Mutating a minibinder against a cyanobacterial pentapeptide repeat protein

The target is a pentapeptide repeat-containing protein from Cyanobacteriota, possibly a single domain of it, and the binder is a 93-residue minibinder.

Target sequence: MVLLQTFVNVDFNGKNLSGEDFSGANLSGANLSGADLTGADLSDADLSGANLSGADLSLANLNLANLNRANLSHAELIAADLVGTDLRGADLRKADLKGANLSGADLRGADLTGVKLIQVRLKDADLRGARLDRVKFRNSDLRGVRLLGESTAQT

Starting binder: PSALIGAEIWRVPVTPEEYELLDKASREGEPEEIPEVREVAARLFERALELEPVDVDADIIALGVFQLGDDTVMVFKEENDGSKDPLLVARIR

Modelled complex:
Amino acid sequence: MVLLQTFVNVDFNGKNLSGEDFSGANLSGANLSGADLTGADLSDADLSGANLSGADLSLANLNLANLNRANLSHAELIAADLVGTDLRGADLRKADLKGANLSGADLRGADLTGVKLIQVRLKDADLRGARLDRVKFRNSDLRGVRLLGESTAQT
Amino acid sequence: PSALIGAEIWRVPVTPEEYELLDKASREGEPEEIPEVREVAARLFERALELEPVDVDADIIALGVFQLGDDTVMVFKEENDGSKDPLLVARIR
Repeated sequence: MVLLQTFVNVDFNGKNLSGEDFSGANLSGANLSGADLTGADLSDADLSGANLSGADLSLANLNLANLNRANLSHAELIAADLVGTDLRGADLRKADLKGANLSGADLRGADLTGVKLIQVRLKDADLRGARLDRVKFRNSDLRGVRLLGESTAQT
Repeated sequence: PSALIGAEIWRVPVTPEEYELLDKASREGEPEEIPEVREVAARLFERALELEPVDVDADIIALGVFQLGDDTVMVFKEENDGSKDPLLVARIR
């Protein structure tokens, strides 16, 4: 399959994709549940609506990726790079974000219920409308975050 | 503070009743939607403003986010040996 082909709705459940180069790829709607994406390059990728539940994205580069409404529940995102990532409406429940860099990420409407934010950078992230109930914080940078105020209304 | 960078944090004395209300609401979801819970949060913030901010070197667990006048305020419990007093109140930039 050539790189200009879409991975839309591809079934990569449980696949070993460690270190793969998916930069700029179209993975919208893909089933990546339980996949090993450790150290993968997903920068600028379209992962909107993808199922990443239980995936291991530790050390992955997700900078500027589109994860709008993605399922990241139970995902491992340890030390992942998520700078400027679109996470609007994403399900992050029970994800492990230890050491992740979410600076400038768009988390409006994301579900972070019960997530552990240990050594997480959230500088300038947009958390308006996000669910923060029972979130654990330790050594995390919230400078410049938006927490309340008008989020994008549906039109 | 070491738990949160860029916030003012206070250790605020609470009654057992105030603690239980906030803790229960956080477990059941949407604590900011419950008027009685918002009133407790407002009282805690008023107490906080009469105290000195502290540095916190511990895990903290969010019990709710509240808009209290012009201030965005979070209430936390410090994860410790089961103590229910004090709670932490943070004013977010």

The structures and binding outcomes described here are all in silico predictions, not measurements.

The site lies near the target's C-terminus, along a strand running from Arg134 to Arg138 and the loop that follows. It mixes the basic Arg134, Lys136 and Arg138 with the hydrophobic Phe137, Leu142, Leu147 and Leu148. The binder's second strand pairs with this target strand, its N-terminal loop follows target Asn139 to Leu142, and its first helix passes target Arg134. Each mutant is made from, and compared with, the best design so far, which we call the baseline.

1. Leu4Met is predicted to be deleterious. Leu4, in the binder's N-terminal loop, rests against target Phe137 and Leu142, and with methionine the model no longer places the binder reliably. Both side chains are hydrophobic, so shape is the likely issue: branched leucine may fill this spot better than a slender, flexible chain.

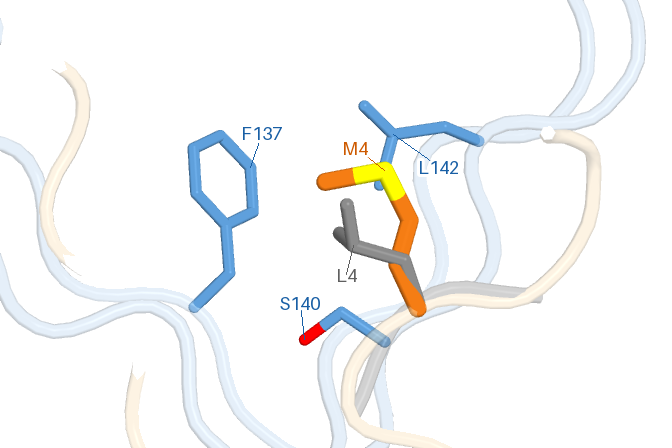
Leu4Met beside target Phe137, Ser140 and Leu142, with the old side chain gray, the new one orange and the target's residues blue. The close-ups each come from a single predicted structure, whose polar contacts are dashed; some don't hold up in repeat predictions, and the text doesn't count them.

2. With Ala62Glu, computed binding goes down. Binder residue 62 belongs to the second strand, where its backbone hydrogen-bonds to target Arg134 and Val135. The mutant has no dependable docked structure. Glutamate might look like a partner for the arginine, but a plausible reading is that it forces a long, charged group against the paired backbones, where shedding water is costly.

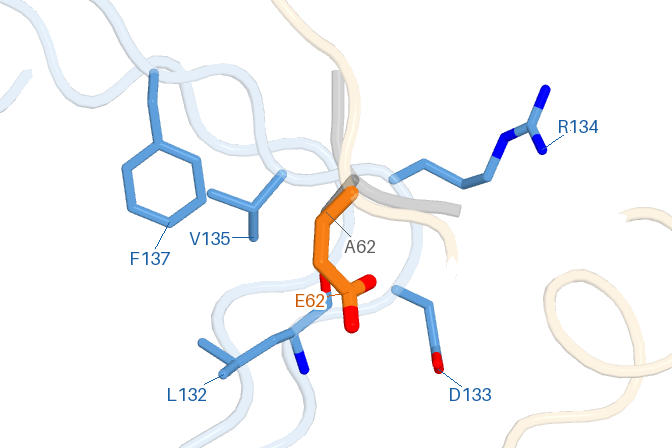
Ala62Glu with target Leu132, Asp133, Arg134, Val135 and Phe137.

3. Arg27Lys is predicted to be neutral. Arg27, on the binder's first helix, lies against target Arg134 despite their shared positive charge. Lysine keeps both the contact and the like-charge pairing, so the guanidinium group seems to offer nothing special here. The starting design remains the baseline.

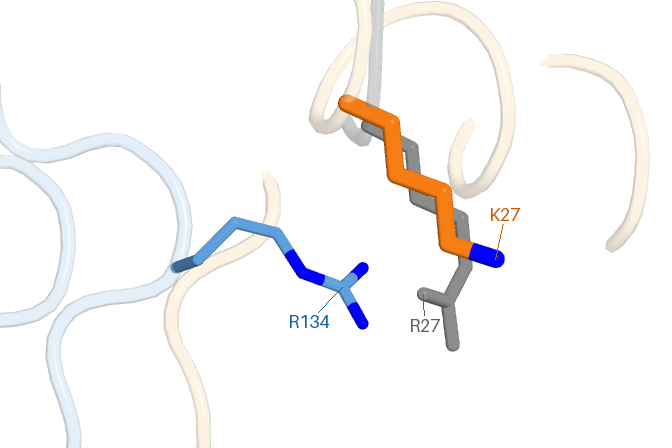
Arg27Lys next to target Arg134.

4. The double mutant Asp57Glu/Phe66Leu comes out behind in the prediction. In the baseline, the binder's loop residue Asp57 forms a salt bridge with target Arg138, while Phe66, on the second strand, only grazes target Leu148. The mutant's placement is uncertain. A longer acid could misalign the salt bridge, or losing the ring could disturb the binder's own packing, and we cannot separate the two.

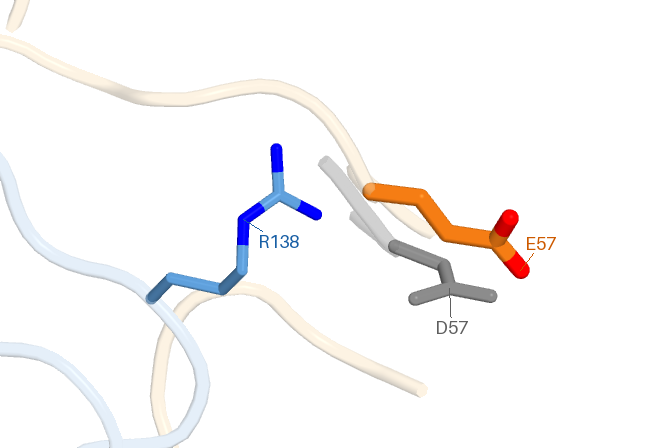
The Asp57Glu mutation with target Arg138.

5. Ile5Glu sends computed binding sharply down. Binder Ile5 makes a backbone hydrogen bond to target Ser140 and lays its side chain over Ser140 and Asp141. With glutamate, no convincing complex emerges. The mutation removes a nonpolar surface and puts a carboxylate where it would face Asp141, so lost packing and repulsion probably both contribute.

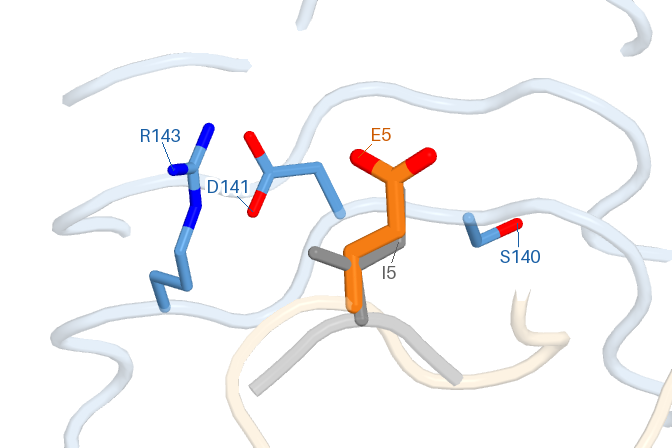
Ile5Glu among target Ser140, Asp141 and Arg143.

6. Ile5Val/Ala58Gly is predicted to be deleterious. Binder Val5 retains the backbone hydrogen bond and side-chain contact with target Ser140 but no longer reaches Asp141. Binder residue 58 just brushes target Phe137 and Arg138, whether alanine or glycine, yet its neighbor Asp57 loses the salt bridge to Arg138. Glycine may loosen that loop, although this mutant alone cannot assign the blame.

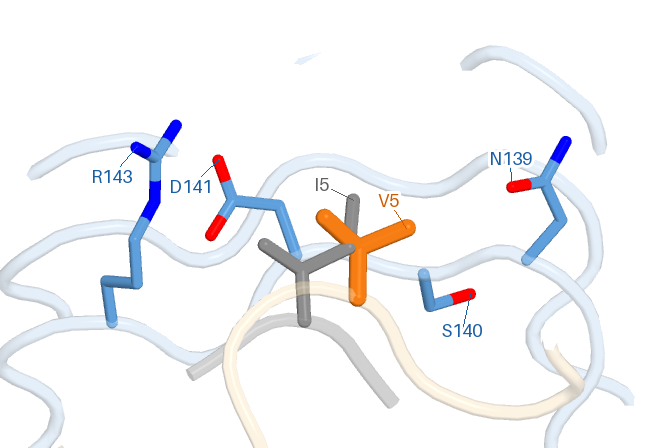
The Ile5Val mutation with target Asn139, Ser140, Asp141 and Arg143.

7. Leu63Pro falls far behind in the prediction. Binder Leu63 has only marginal contact with target Arg134, but it directly follows a residue that pairs with the target backbone. Proline lacks an amide hydrogen and fits poorly within a β-strand. It probably distorts the binder's second strand, which would explain why the model cannot settle on a bound arrangement.

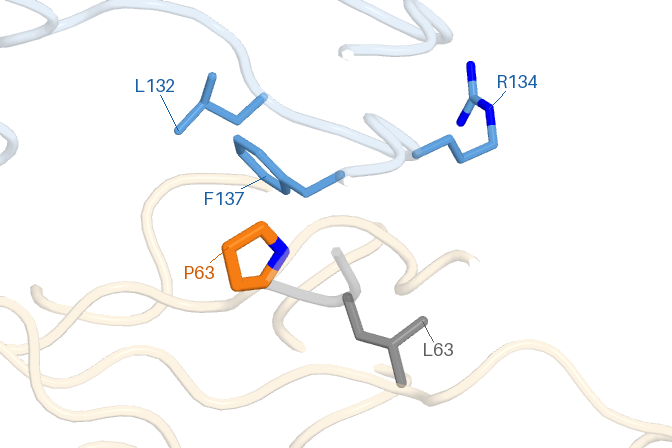
Leu63Pro with target Leu132, Arg134 and Phe137.

8. Glu32Val leaves computed binding essentially unchanged. This binder loop position makes no lasting contact with the target as either residue, so trading an acid for a small hydrophobic side chain has little to act on. The mutation is not carried forward.

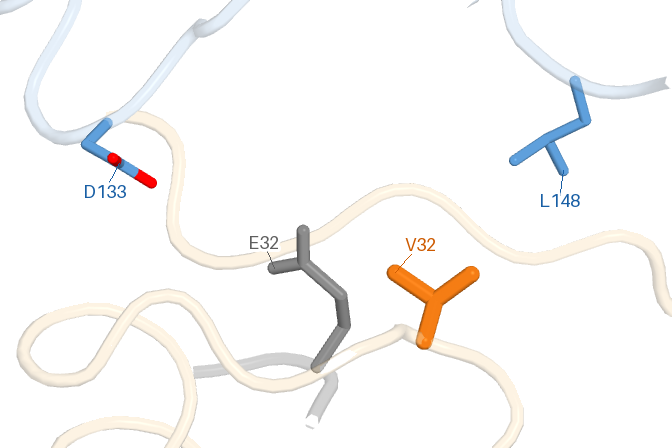
Glu32Val with target Asp133 and Leu148.

9. Ser2Trp/Thr72Met is predicted to be strongly deleterious. Binder Ser2 hydrogen-bonds through its backbone to target Asn139, and Thr72, on the third strand, sits against target Leu147. The mutant cannot be docked with any certainty. Both replacements are larger, so crowding is a reasonable guess, but either one could be responsible.

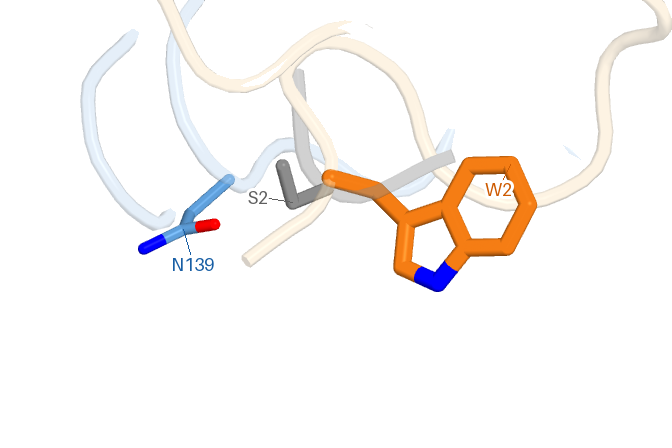
The Ser2Trp mutation beside target Asn139.

10. With Glu30Arg, computed binding goes up. Glu30, in a binder loop beyond the first helix, has no persistent target contact, and the arginine merely comes near target Arg131. That is a like-charge pairing, so the contacts do not explain the gain. Arg30 is carried forward in the new baseline.

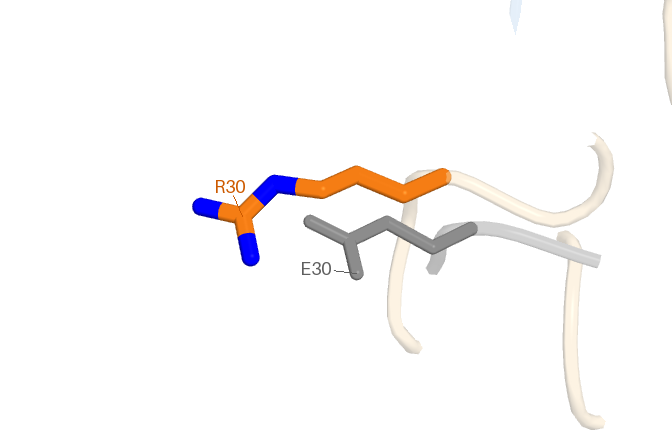
Glu30Arg, with no target residue close enough to be drawn.

11. Ala62Asn comes out ahead in the prediction. Binder Asn62 preserves the backbone pairing with target Arg134 and Val135 and adds a hydrogen bond to the backbone of target Leu132, while a contact between binder Met74 and target Leu147 is lost. Asparagine is shorter than the glutamate tried earlier, uncharged, and able to donate a hydrogen bond, which probably lets it satisfy the target backbone where the acid cannot. The baseline now carries Arg30 and Asn62.

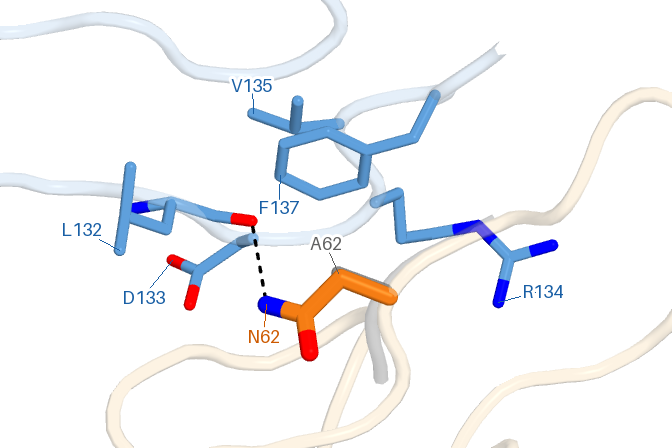
Ala62Asn with target Leu132, Asp133, Arg134, Val135 and Phe137.

12. Ile5Val, this time alone, is predicted to be neutral. The backbone hydrogen bond to target Ser140 persists, the side-chain contacts shift from Ser140 and Asp141 to Asp141 and Arg143, and binder Asn62 picks up a contact with target Val135. Either branched hydrophobic residue appears to serve. This points toward Ala58Gly as the liability in mutant 6, though the baseline has changed since then. Ile5 stays.

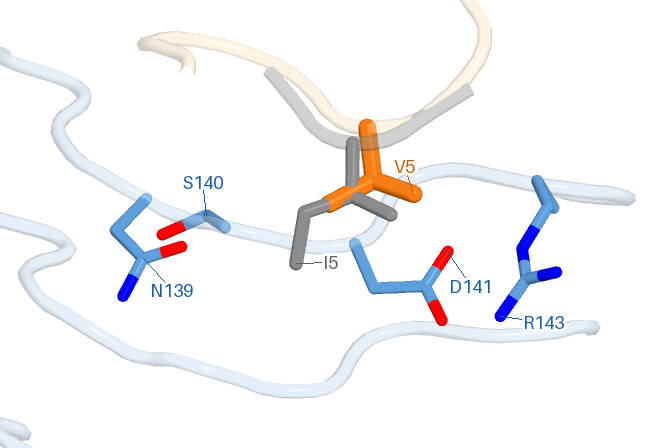
Ile5Val with target Asn139, Ser140, Asp141 and Arg143.

13. Arg30Phe makes no appreciable difference to computed binding. The binder's new ring leans on target Gly129 and Arg131, replacing the like-charge pairing, and binder Asn62 again touches target Val135. Since such different side chains fare alike, the gain in mutant 10 may owe more to removing glutamate than to adding a positive charge. The baseline keeps Arg30.

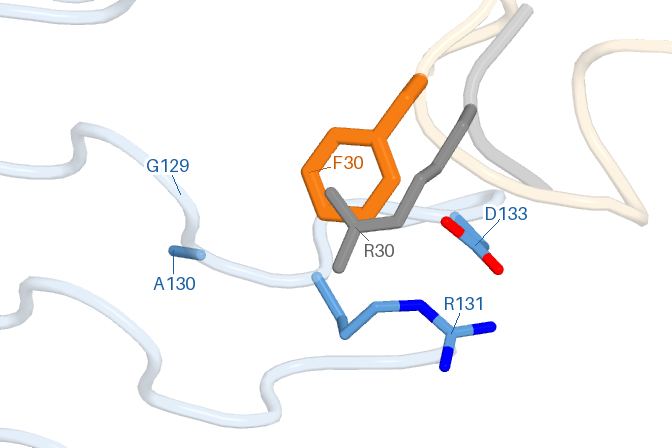
Arg30Phe beside target Gly129, Ala130, Arg131 and Asp133.

14. For Ser26Glu/Arg27Tyr, computed binding goes down. In the baseline, both of these binder helix residues engage target Arg134, Ser26 by a hydrogen bond and Arg27 by lying against it. Glu26 hydrogen-bonds to the Arg134 backbone but sits near the like-charged target Asp133, and Tyr27 makes no consistent contact. Binder Asn62 also loses its backbone hydrogen bond to Arg134. The pair seems to unsettle this end of the strand pairing, though neither mutation is tested alone.

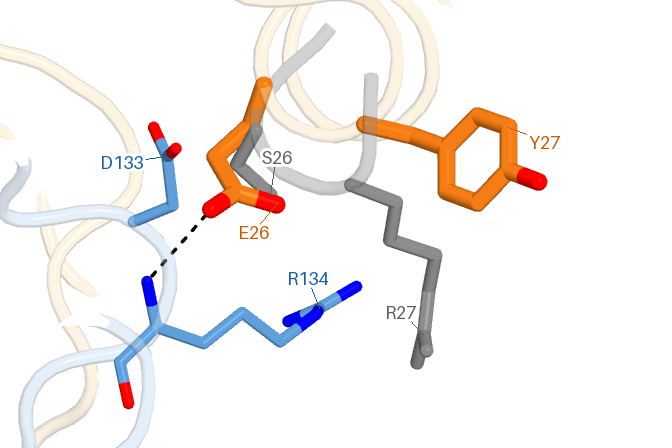
Ser26Glu/Arg27Tyr with target Asp133 and Arg134.

15. Pro1Met/Asp59Trp is predicted to be beneficial. Binder Pro1 has no regular target contact, and Met1 only skims target Asn139. Asp59, just before the binder's second strand, lies against target Arg138 and forms a salt bridge with it. Trp59 gives up that bridge but spreads across target Lys136, Phe137 and Arg138 and reaches Lys116, Leu117 and Ile118 on the neighboring strand. An indole suits such a surface, covering both hydrophobic groups and the aliphatic stems of basic side chains. The contacts suggest tryptophan as the main contributor, but no mutant isolates it, and both mutations are kept.

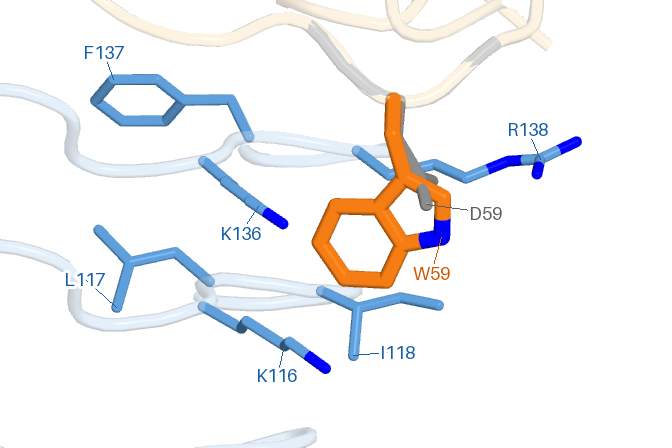
The Asp59Trp mutation with target Lys116, Leu117, Ile118, Lys136, Phe137 and Arg138.

The best design overall is Pro1Met/Glu30Arg/Asp59Trp/Ala62Asn. Its predicted binding is far better than that of the starting design, and its interface is modelled with confidence.

Final binder: MSALIGAEIWRVPVTPEEYELLDKASREGRPEEIPEVREVAARLFERALELEPVDVDAWIINLGVFQLGDDTVMVFKEENDGSKDPLLVARIR

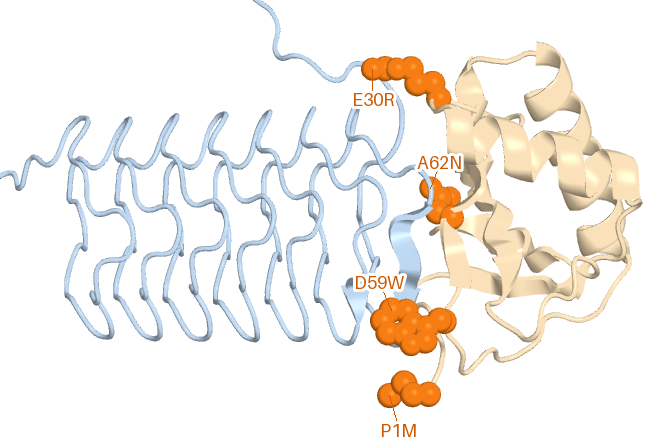
The whole final complex, with the target pale blue, the binder pale orange and the side chains that differ from the start shown as orange spheres.

For this target, the predictions favor a binder built around backbone pairing: binder residues 60 and 62 against target Arg134, Val135 and Phe137, and binder residues 3 and 5 along the loop from target Asn139 to Leu142. Hydrophobic side chains support it, with binder Leu4, Ile60, Met74 and Phe76 around target Phe137, and binder Val65, Thr72 and Ile92 at target Leu147. Binder Asp23, Glu79 and Asp57 meet the target's Arg134, Lys136 and Arg138 respectively, although most of these supporting residues are never varied alone.

Among the binder positions tested, the predictions favor leucine at 4, isoleucine or valine at 5, and a compact, neutral hydrogen-bond donor, asparagine, at 62. A large aromatic at 59 looks favorable, with the caveat that it arrives together with Met1. Position 30 prefers arginine or phenylalanine to glutamate, 27 accepts either arginine or lysine, and 32 appears indifferent. The things to avoid are glutamate at 5 or 62, methionine at 4 and proline in the pairing strand. On the weaker evidence of double mutants, the predictions also discourage glycine at 58, added bulk at 2 and 72, and the combinations Glu57/Leu66 and Glu26/Tyr27.